# Reshaping a nanobody against a DjlA domain protein

The target is a bacterial co-chaperone DjlA N-terminal domain-containing protein: MTVNNLTPLELVTHLFSCLQISDNQIDWEEKEVWADTLSALFPDHTPDRAQEILQSAYQTILPMDNFGRKNHLIAICKKLKDHYSKEELQNELAPKITELINADGMVLTAEVDSATIVAEKLGITIDISEN

The starting binder is a 119-residue nanobody: QVQLVESGGGLVQAGGSLRLSCAASGSSIIHYNVGWYRQAPGKQRELVATILRGGIIAYADSVKGRFTISRDNAKNTVYLQMNSLKPEDTAVYYCRHARYAGGSLEAYWGQGTQVTVSS

Here is the predicted structure of the unmutated complex.
């Protein structure tokens, strides 16, 4: 479970999976936000590879307990800083995290806690208000 | 000025097939999550099939193996091939194109096309 060899596409997918997973179910709006993010940041990705990466991320993260998921999220954030500037993360990623948290119209405490960790570790501001 | 026009609905006997089309104008479908929703009387609108932005395809469990979503980028058209139709597939079918841009949802809907499956 090392993040050192993950590509930027894999890192973003793991980030979104950590923010979303609460019970083995992800709603369609959350998948749409992920797909939009991949198209914006990785316009040359292939759908087969993206689907493989999503499934691999779920297989890695689903068995983790809350402590394991938090540590994984922190590791993902550290590697994202190796690939992207603060400006890129603030302008391109932060709004997508806001959209993800609000995608189903409900904001869960676990999602807010995880997004707060992401904001701190990336040094960015993420708007997590329900309005 | 994105506009979506559905066609291909109608009356069909159980076990039959229909092919729905959704022709888009005003923007290329490759920039959107594209898909089909349906709404039966007295029920909430539900997802049937989608091609996510970038090409990943997903289906509602109730239609897997019977319905196939596809697109023709040159014709800017999304299709839903519906096979082995059942009376419970009776609904108005809506085409939807959507993306999140600039922190907000941008979504467009077609007018809907009626599919009626008789026993």
């Amino acid at each position: 479970m090392t993040v050192n060899n993950l590509t930027p596409l894999e890192l973003v997918t793991h980030l979104f999976s950590c923010l979303q997973i609460s019970d083995n179910q992800i709603d369609w709006e959350e998948k749409e936000v992920w797909a939009d993010t991949l198209s914006a940041l990785f316009p040359d990705h292939t759908p087969d590879r993206a689907q493989e990466i999503l499934q691999s991320a779920y297989q890695t993260i689903l068995p983790m307990d809350n402590f394991g998921r938090k540590n994984h999220l922190i590791a993902i954030c550290k590697k994202l800083k190796d690939h992207y500037s603060k400006e890129e993360l603030q302008n391109e990623l932060a709004p997508k995290i806001t959209e993800l948290i609000n995608a189903d119209g409900m904001v869960l405490t676990a999602e807010v806690d995880s997004a707060t960790i992401v904001a701190e570790k990336l040094g960015i501001t993420i708007d997590i208000s329900e309005n | 000025q994105v506009q979506l026009v559905e066609s291909g609905g109608g009356l069909v006997q159980a076990g039959g097939s229909l092919r729905l089309s959704c022709a888009a104008s005003g923007s290329s479908i490759i920039h959107y999550n594209v898909g089909w929703y349906r709404q039966a009387p007295g029920k909430q609108r539900e997802l049937v099939a989608t091609i996510l932005r970038g090409g990943i395809i997903a289906y509602a469990d109730s239609v897997k193996g019977r319905f196939t979503i596809s697109r023709d980028n040159a014709k800017n058209t999304v299709y839903l091939q519906m096979n082995s139709l059942k009376p419970e597939d009776t609904a108005v079918y809506y085409c939807r194109h959507a993306r999140y841009a600039g922190g907000s949802l941008e979504a467009y809907w077609g007018q809907g096309t009626q599919v009626t499956v008789s026993s």

The site is largely helical. It includes an exposed target tryptophan, Trp28, and acidic residues such as Glu32, Asp36 and Glu99. Both chains are numbered sequentially, without an antibody numbering scheme.

All structures and binding outcomes here are computed, not measured. Each candidate changes the binder and is compared with the reference, the best design so far.

## Candidate 1: Leu52Tyr + Arg53Ser + Tyr59Ser + Gly102Ala

Leu52 rests against the target's Lys31, Glu32 and Ala35, and Arg53 forms a salt bridge with its Asp36. Tyr59 and Gly102 only graze the site. What does changing all four do?

Prediction: A large loss, with no dependable binding pose. Serine cannot replace the salt bridge, and tyrosine may crowd the helix.

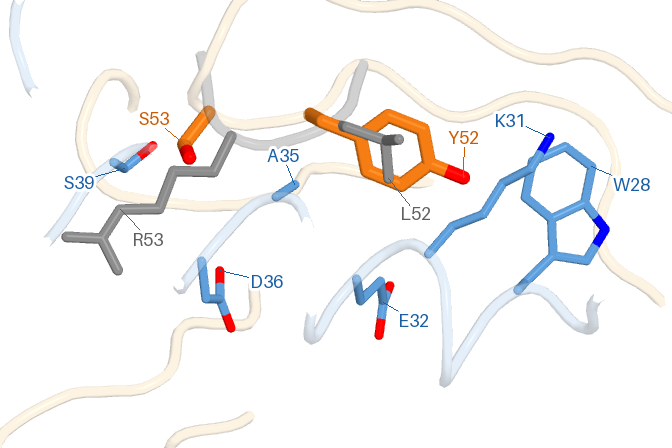
Leu52Tyr and Arg53Ser overlaid on the reference pose near target Glu32, Ala35 and Asp36, with old side chains gray, new ones orange and target residues blue. Here and below, any dashes link polar atoms that lie close in one sampled model; the text follows the consensus of the predictions, so the two can differ.

## Candidate 2: Gly54Ser + Ala58Phe

Gly54 skims the target's Ser39, His45 and Pro47, while Ala58 lies against its Trp28. How do larger residues fare here?

Prediction: They rank far worse, and the placement becomes uncertain. Phenylalanine can stack with tryptophan, but either position may lack room for extra atoms.

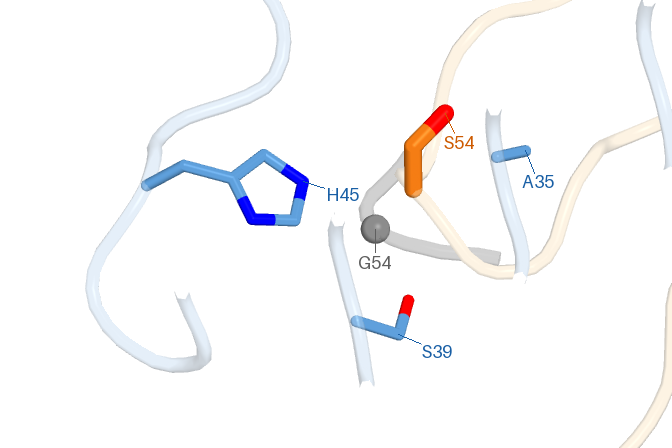
Gly54Ser beside target Ala35, Ser39 and His45.

## Candidate 3: Ile56Ser + Tyr59Glu + Tyr100Ile + Ala101Leu

Ile56 nestles among the target's Trp34, Pro47, Ala50 and Gln51. Tyr100 meets target Val33 and Glu99, with backbone hydrogen bonds to Asp36 and Lys96. Tyr59 and Ala101 are peripheral. What follows from altering both patches?

Prediction: The candidate comes out far behind, without a reliable pose. Losing Ile56's hydrophobic bulk and Tyr100's ring could each be costly.

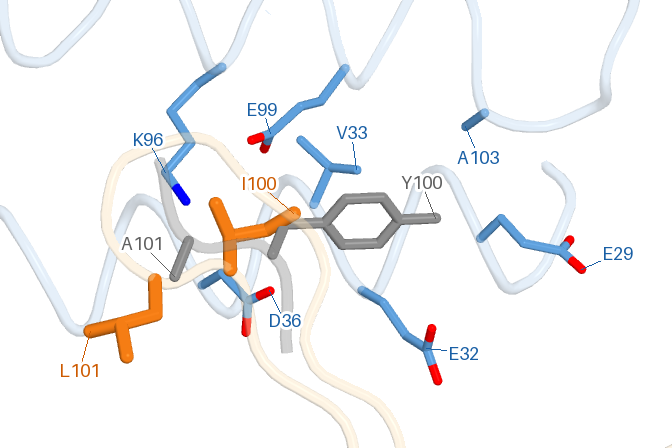
Tyr100Ile and Ala101Leu on the reference pose, near target Val33, Lys96 and Glu99.

## Candidate 4: Gly54His + Tyr100Asn

Gly54 brushes the target's His45 region, and Tyr100 covers its Val33. How does the site respond to two polar replacements?

Prediction: Binding is predicted to be greatly impaired, and no arrangement is convincing. Asparagine offers less packing surface than tyrosine, while histidine may strain the CDR2 turn.

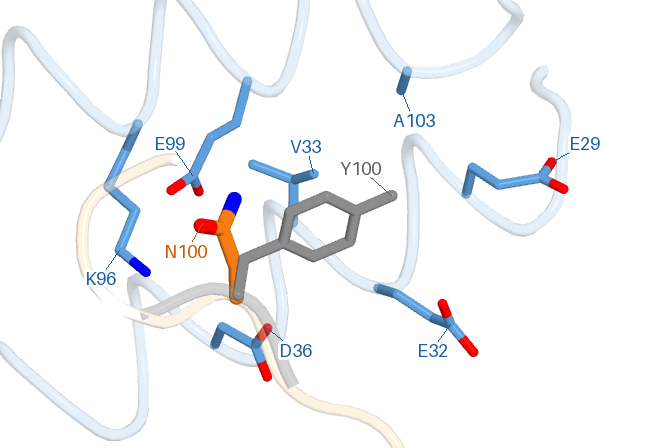
Tyr100Asn on the reference pose, near target Val33, Asp36 and Glu99.

## Candidate 5: Asn33Arg + Arg53Val

Asn33 touches the target's Glu32 and hydrogen-bonds to its Asp36, Arg53's salt-bridge partner. What happens when the arginine moves from CDR2 to CDR1?

Prediction: A large loss, leaving the pose unresolved. Net charge is unchanged, which suggests that side-chain position and fit matter beyond charge alone.

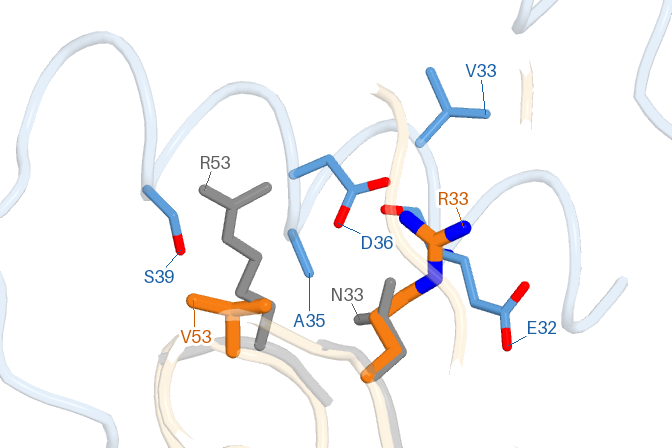
Asn33Arg and Arg53Val on the reference pose, near target Glu32, Asp36 and Ser39.

## Candidate 6: Leu52Arg + Ala58Leu + Tyr59Phe + Ser104Asp

Leu52 lies along the target's Lys31 and Glu32, and Ala58 meets its Trp28. Tyr59 and Ser104 make glancing contact with target Trp28 and Glu99, respectively. How do new charges and added bulk rank?

Prediction: Far worse, with no trustworthy pose. Arginine may fit Leu52's space poorly, leucine may crowd Trp28, and aspartate could repel Glu99.

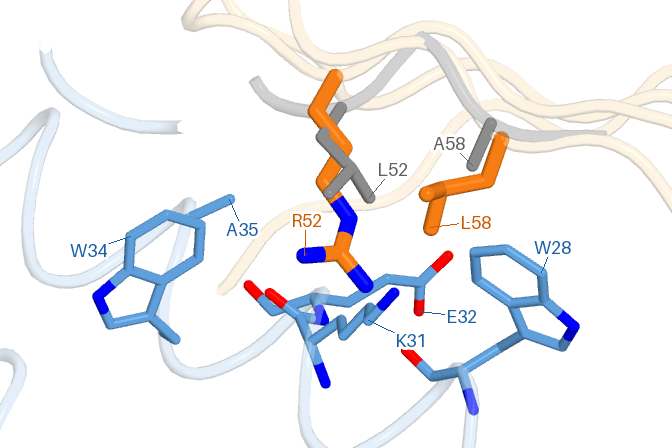
Leu52Arg and Ala58Leu on the reference pose, near target Trp28, Lys31 and Glu32.

## Candidate 7: Arg99Gln + Ser104Pro

These CDR3 residues sit at the margin, Arg99 near the target's Asp36 and Ser104 near its Glu99. How much do they matter?

Prediction: The pair is strongly deleterious, and the pose is uncertain. Such faint contacts do not explain this, though proline might distort the loop or the lost positive charge might count.

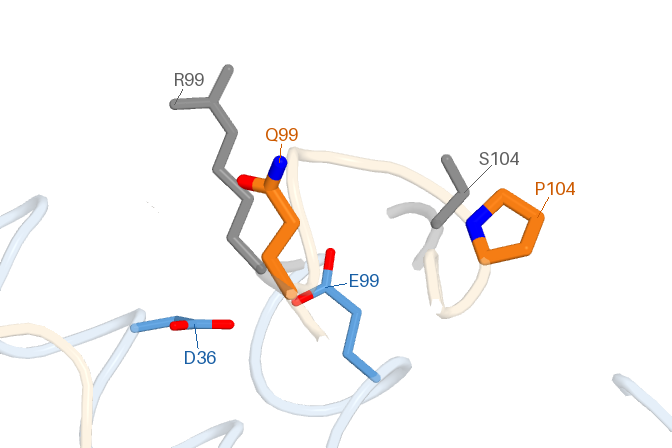
Arg99Gln and Ser104Pro with target Asp36 and Glu99.

## Candidate 8: Arg53Met + Ile56Leu

Arg53 contacts the target's Asp36 and Ser39, and Ile56 sits by its Trp34. What do replacements of similar size achieve?

Prediction: They fall far behind, with no settled pose. Methionine keeps much of arginine's length but none of its charge, and leucine's different branching may also matter.

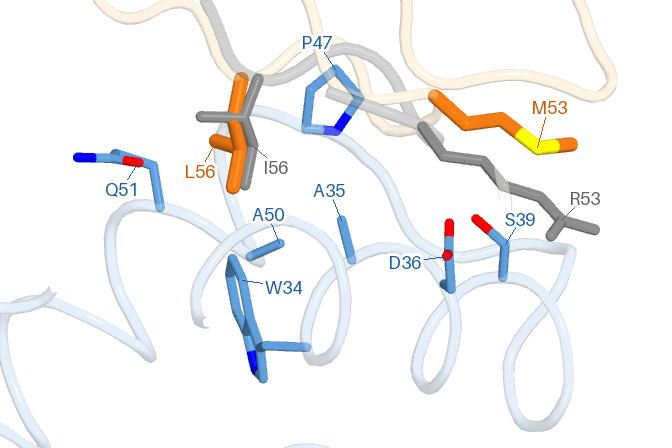
Arg53Met and Ile56Leu on the reference pose, near target Trp34, Asp36 and Pro47.

## Candidate 9: Asn33Lys + Leu52Tyr + Arg53Tyr + Tyr100His

All four original residues touch the target helix carrying Glu32, Val33 and Asp36. How does it take to a lysine and three new rings?

Prediction: A large loss, without a credible pose. Arg53's salt bridge is again removed, but so much changes that no single cause can be assigned.

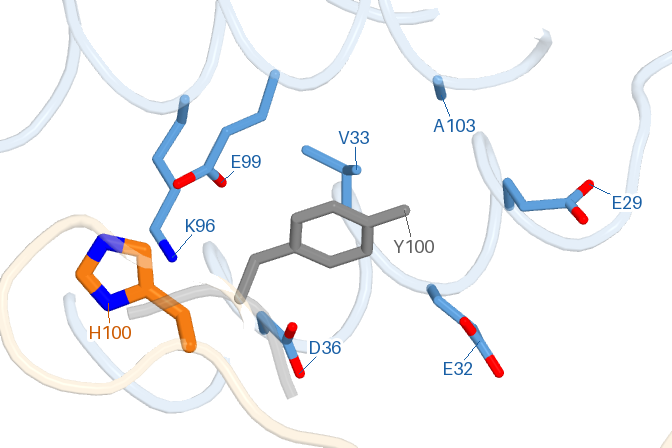
Tyr100His on the reference pose, near target Val33, Asp36 and Glu99.

## Candidate 10: Asn33His + Ala58Gly + Ala101Ser + Gly102Lys

Asn33 meets the target's Glu32 and Asp36, and Ala58 its Trp28. Ala101 and Gly102 lightly touch target Glu99. What does this mix across three loops do?

Prediction: A large gain, making this the new reference. His33 keeps the hydrogen bond to Asp36, packs against both acids and adds a bond to Glu32's backbone. Gly58 only grazes Trp28, Ser101 has no consistent contact, and Lys102 stays marginal.

Elsewhere, binder Tyr37 now packs against and hydrogen-bonds to target Glu29, and Leu52 reaches Trp28. Arg53 loses its packing against Asp36 but keeps the salt bridge. A compact polar ring may suit position 33, and glycine may let the binder settle differently around Trp28, but neither change is tested alone.

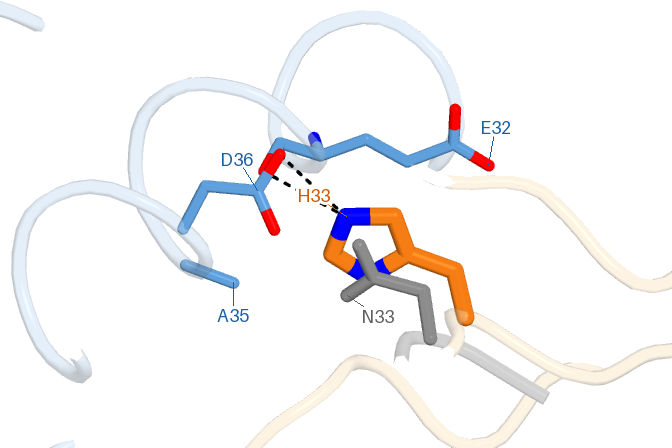
Asn33His beside target Glu32, Ala35 and Asp36.

## Candidate 11: Gly54Leu + Ile56Ala + Gly58Glu + Tyr59Pro

Ile56 now touches the target's Trp28 as well as the patch around its Trp34. Gly54, Gly58 and Tyr59 make only light contact. What comes of redistributing bulk along CDR2?

Prediction: The candidate ranks far worse and lacks a dependable pose. Alanine probably leaves a gap, while the other changes may crowd the target or bend the backbone.

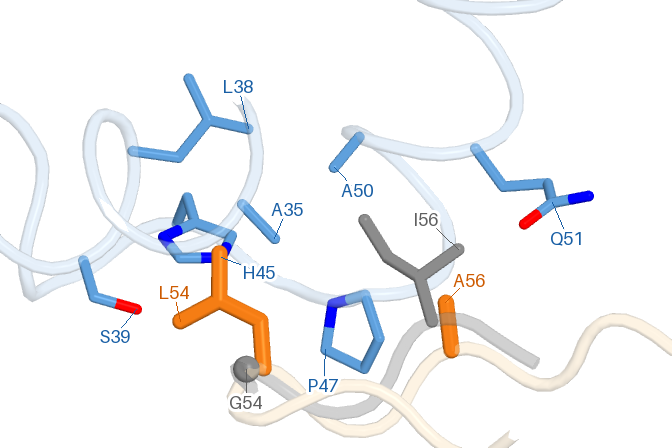
Ile56Ala and Gly54Leu on the reference pose, near target Leu38, His45 and Pro47.

## Candidate 12: Ile57Tyr + Gly103His

Ile57 grazes the target's Trp28 and Gln51, and Gly103 makes a backbone hydrogen bond to its Glu99. What is the effect of two added rings?

Prediction: The pair comes out ahead and becomes the reference. Tyr57 packs against Gln51 and forms a backbone hydrogen bond with it. His103 lies against target Pro95 and Glu99, hydrogen-bonding to the latter. Both seem to extend the interface at its edges, though their separate contributions are unknown.

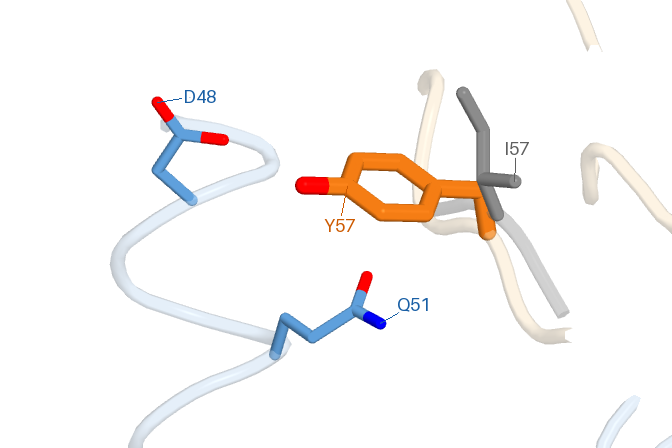
Ile57Tyr beside target Asp48 and Gln51.

## Candidate 13: Gly54Ala + Gly55Ser + Tyr57Ile + Arg96Pro

The glycines skim the target's Pro47 region, Tyr57 engages its Gln51, and Arg96 forms a salt bridge with its Glu32. How do these four changes rank?

Prediction: Far behind, with placement uncertain. Ile57 was tolerated earlier, so likelier causes are a disturbed glycine turn or Pro96, which removes a salt bridge and restricts the backbone.

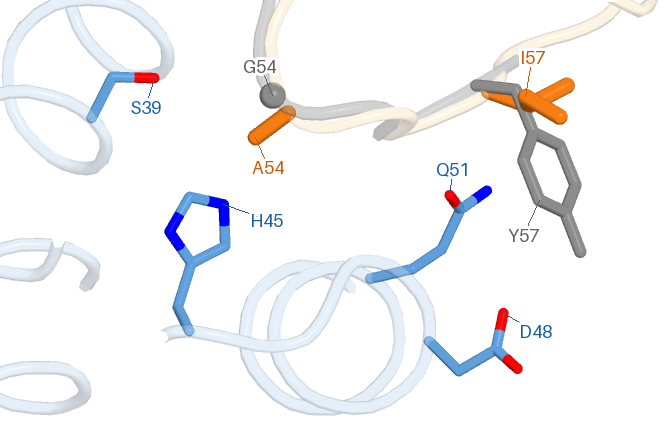
Tyr57Ile and Gly54Ala on the reference pose, near target Ser39, His45 and Gln51.

## Candidate 14: Ile56Val + Tyr57Trp + Gly58Arg + Tyr100Ser

Positions 56 to 58 span the target's Trp28, Trp34 and Gln51, while Tyr100 now rests on target Val33 and Ala103. What does resizing all four do?

Prediction: It is strongly deleterious, and no reliable pose emerges. Valine and serine give up packing surface, and arginine may be too large beside Trp28.

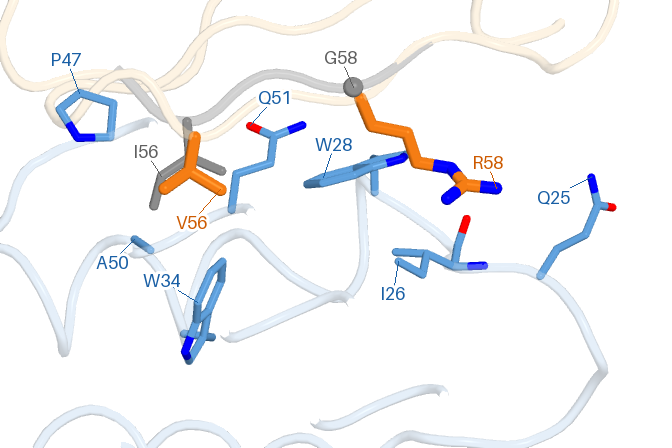
Ile56Val and Gly58Arg on the reference pose, near target Trp28, Trp34 and Gln51.

## Candidate 15: Arg53Asn + Ile56Trp

Arg53 pairs with the target's Asp36, and Ile56 fits between its Trp28, Trp34 and Pro47. How do a shorter polar residue and a larger hydrophobic one compare?

Prediction: A large loss, with the pose in doubt. Asparagine lacks arginine's charge and reach, and tryptophan may overfill the space.

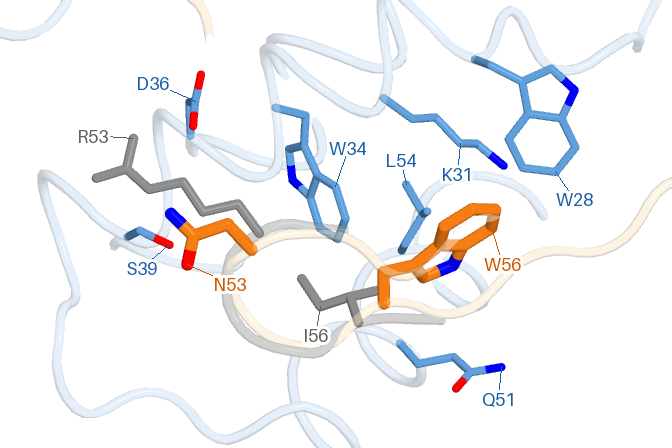
Ile56Trp and Arg53Asn with target Trp28, Trp34 and Asp36.

## Candidate 16: Thr50Trp + Leu52Gly

Both original residues touch the target's Trp28, and Leu52 also meets its Lys31 and Ala35. What happens when one grows and the other shrinks?

Prediction: The pair ranks far worse, with no clear pose. The added ring may collide with Trp28 instead of filling the space leucine leaves.

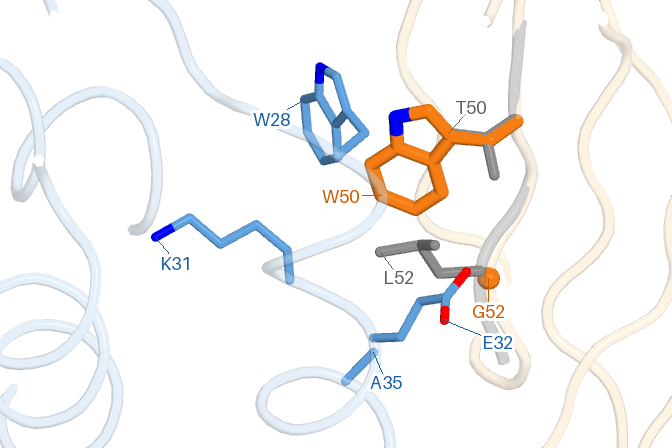
Leu52Gly and Thr50Trp on the reference pose, near target Trp28, Lys31 and Ala35.

## Candidate 17: Thr50Ser + Leu52Asp + Tyr59Phe + Ala98Asp

Thr50 and Leu52 flank the target's Trp28, which Tyr59 brushes, and Ala98 lies near its Glu32. What do two acids and two small trims bring?

Prediction: Binding is predicted to suffer greatly, and the pose is unresolved. The aspartates probably clash with an already acidic helix, and hydrophobic contact around Trp28 is likely reduced.

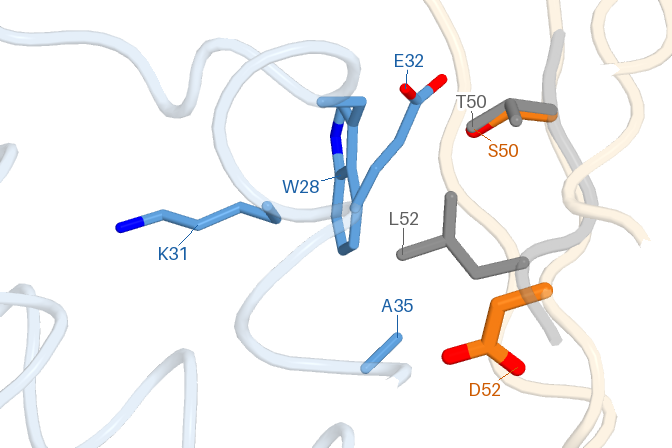
Leu52Asp and Thr50Ser on the reference pose, near target Trp28, Lys31 and Glu32.

## The best design

Candidate 12 is the best overall, carrying Asn33His + Ile57Tyr + Ala58Gly + Ala101Ser + Gly102Lys + Gly103His. It ranks far better than the start in the prediction, with moderate confidence in its interface.

Its sequence: QVQLVESGGGLVQAGGSLRLSCAASGSSIIHYHVGWYRQAPGKQRELVATILRGGIYGYADSVKGRFTISRDNAKNTVYLQMNSLKPEDTAVYYCRHARYSKHSLEAYWGQGTQVTVSS

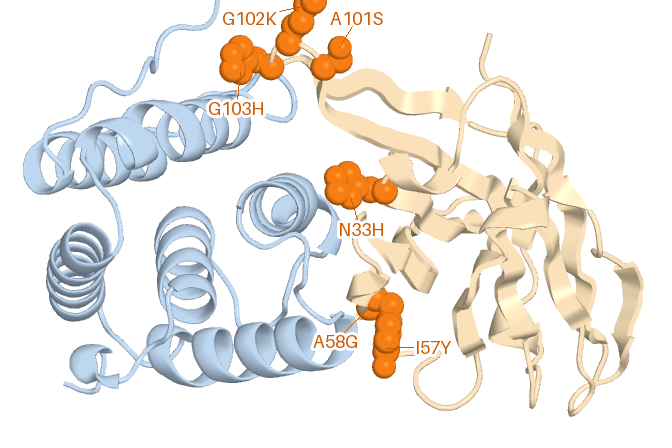
The final complex, with the target pale blue, the binder pale orange and side chains that differ from the start as orange spheres.

## What this target wants

Every candidate combines changes, so lessons about single positions are inferences.

Along the target's acidic helix, the predictions favor well-placed hydrogen-bond donors and positive charges. Binder Arg53 pairs with Asp36, Arg96 pairs with Glu32, His33 bonds to both, and framework Tyr37 reaches Glu29.

Around the target's Trp28 and Trp34, they favor closely fitted side chains: binder Leu47, Thr50, Leu52 and Ile56, with a small residue at 58. Binder Tyr100 supplies a ring over target Val33 and Ala103.

At the edges, they favor polar rings, with binder Tyr57 on target Gln51 and His103 on target Pro95 and Glu99. Framework Asp61 adds a hydrogen bond to target Gln25.

The predictions argue against replacing binder Leu52, Arg53, Gly54, Ile56 or Tyr100, since every candidate that does so ranks far worse. They also disfavor combinations with bulk at 50 or 58, new prolines, or new acids facing the target's own.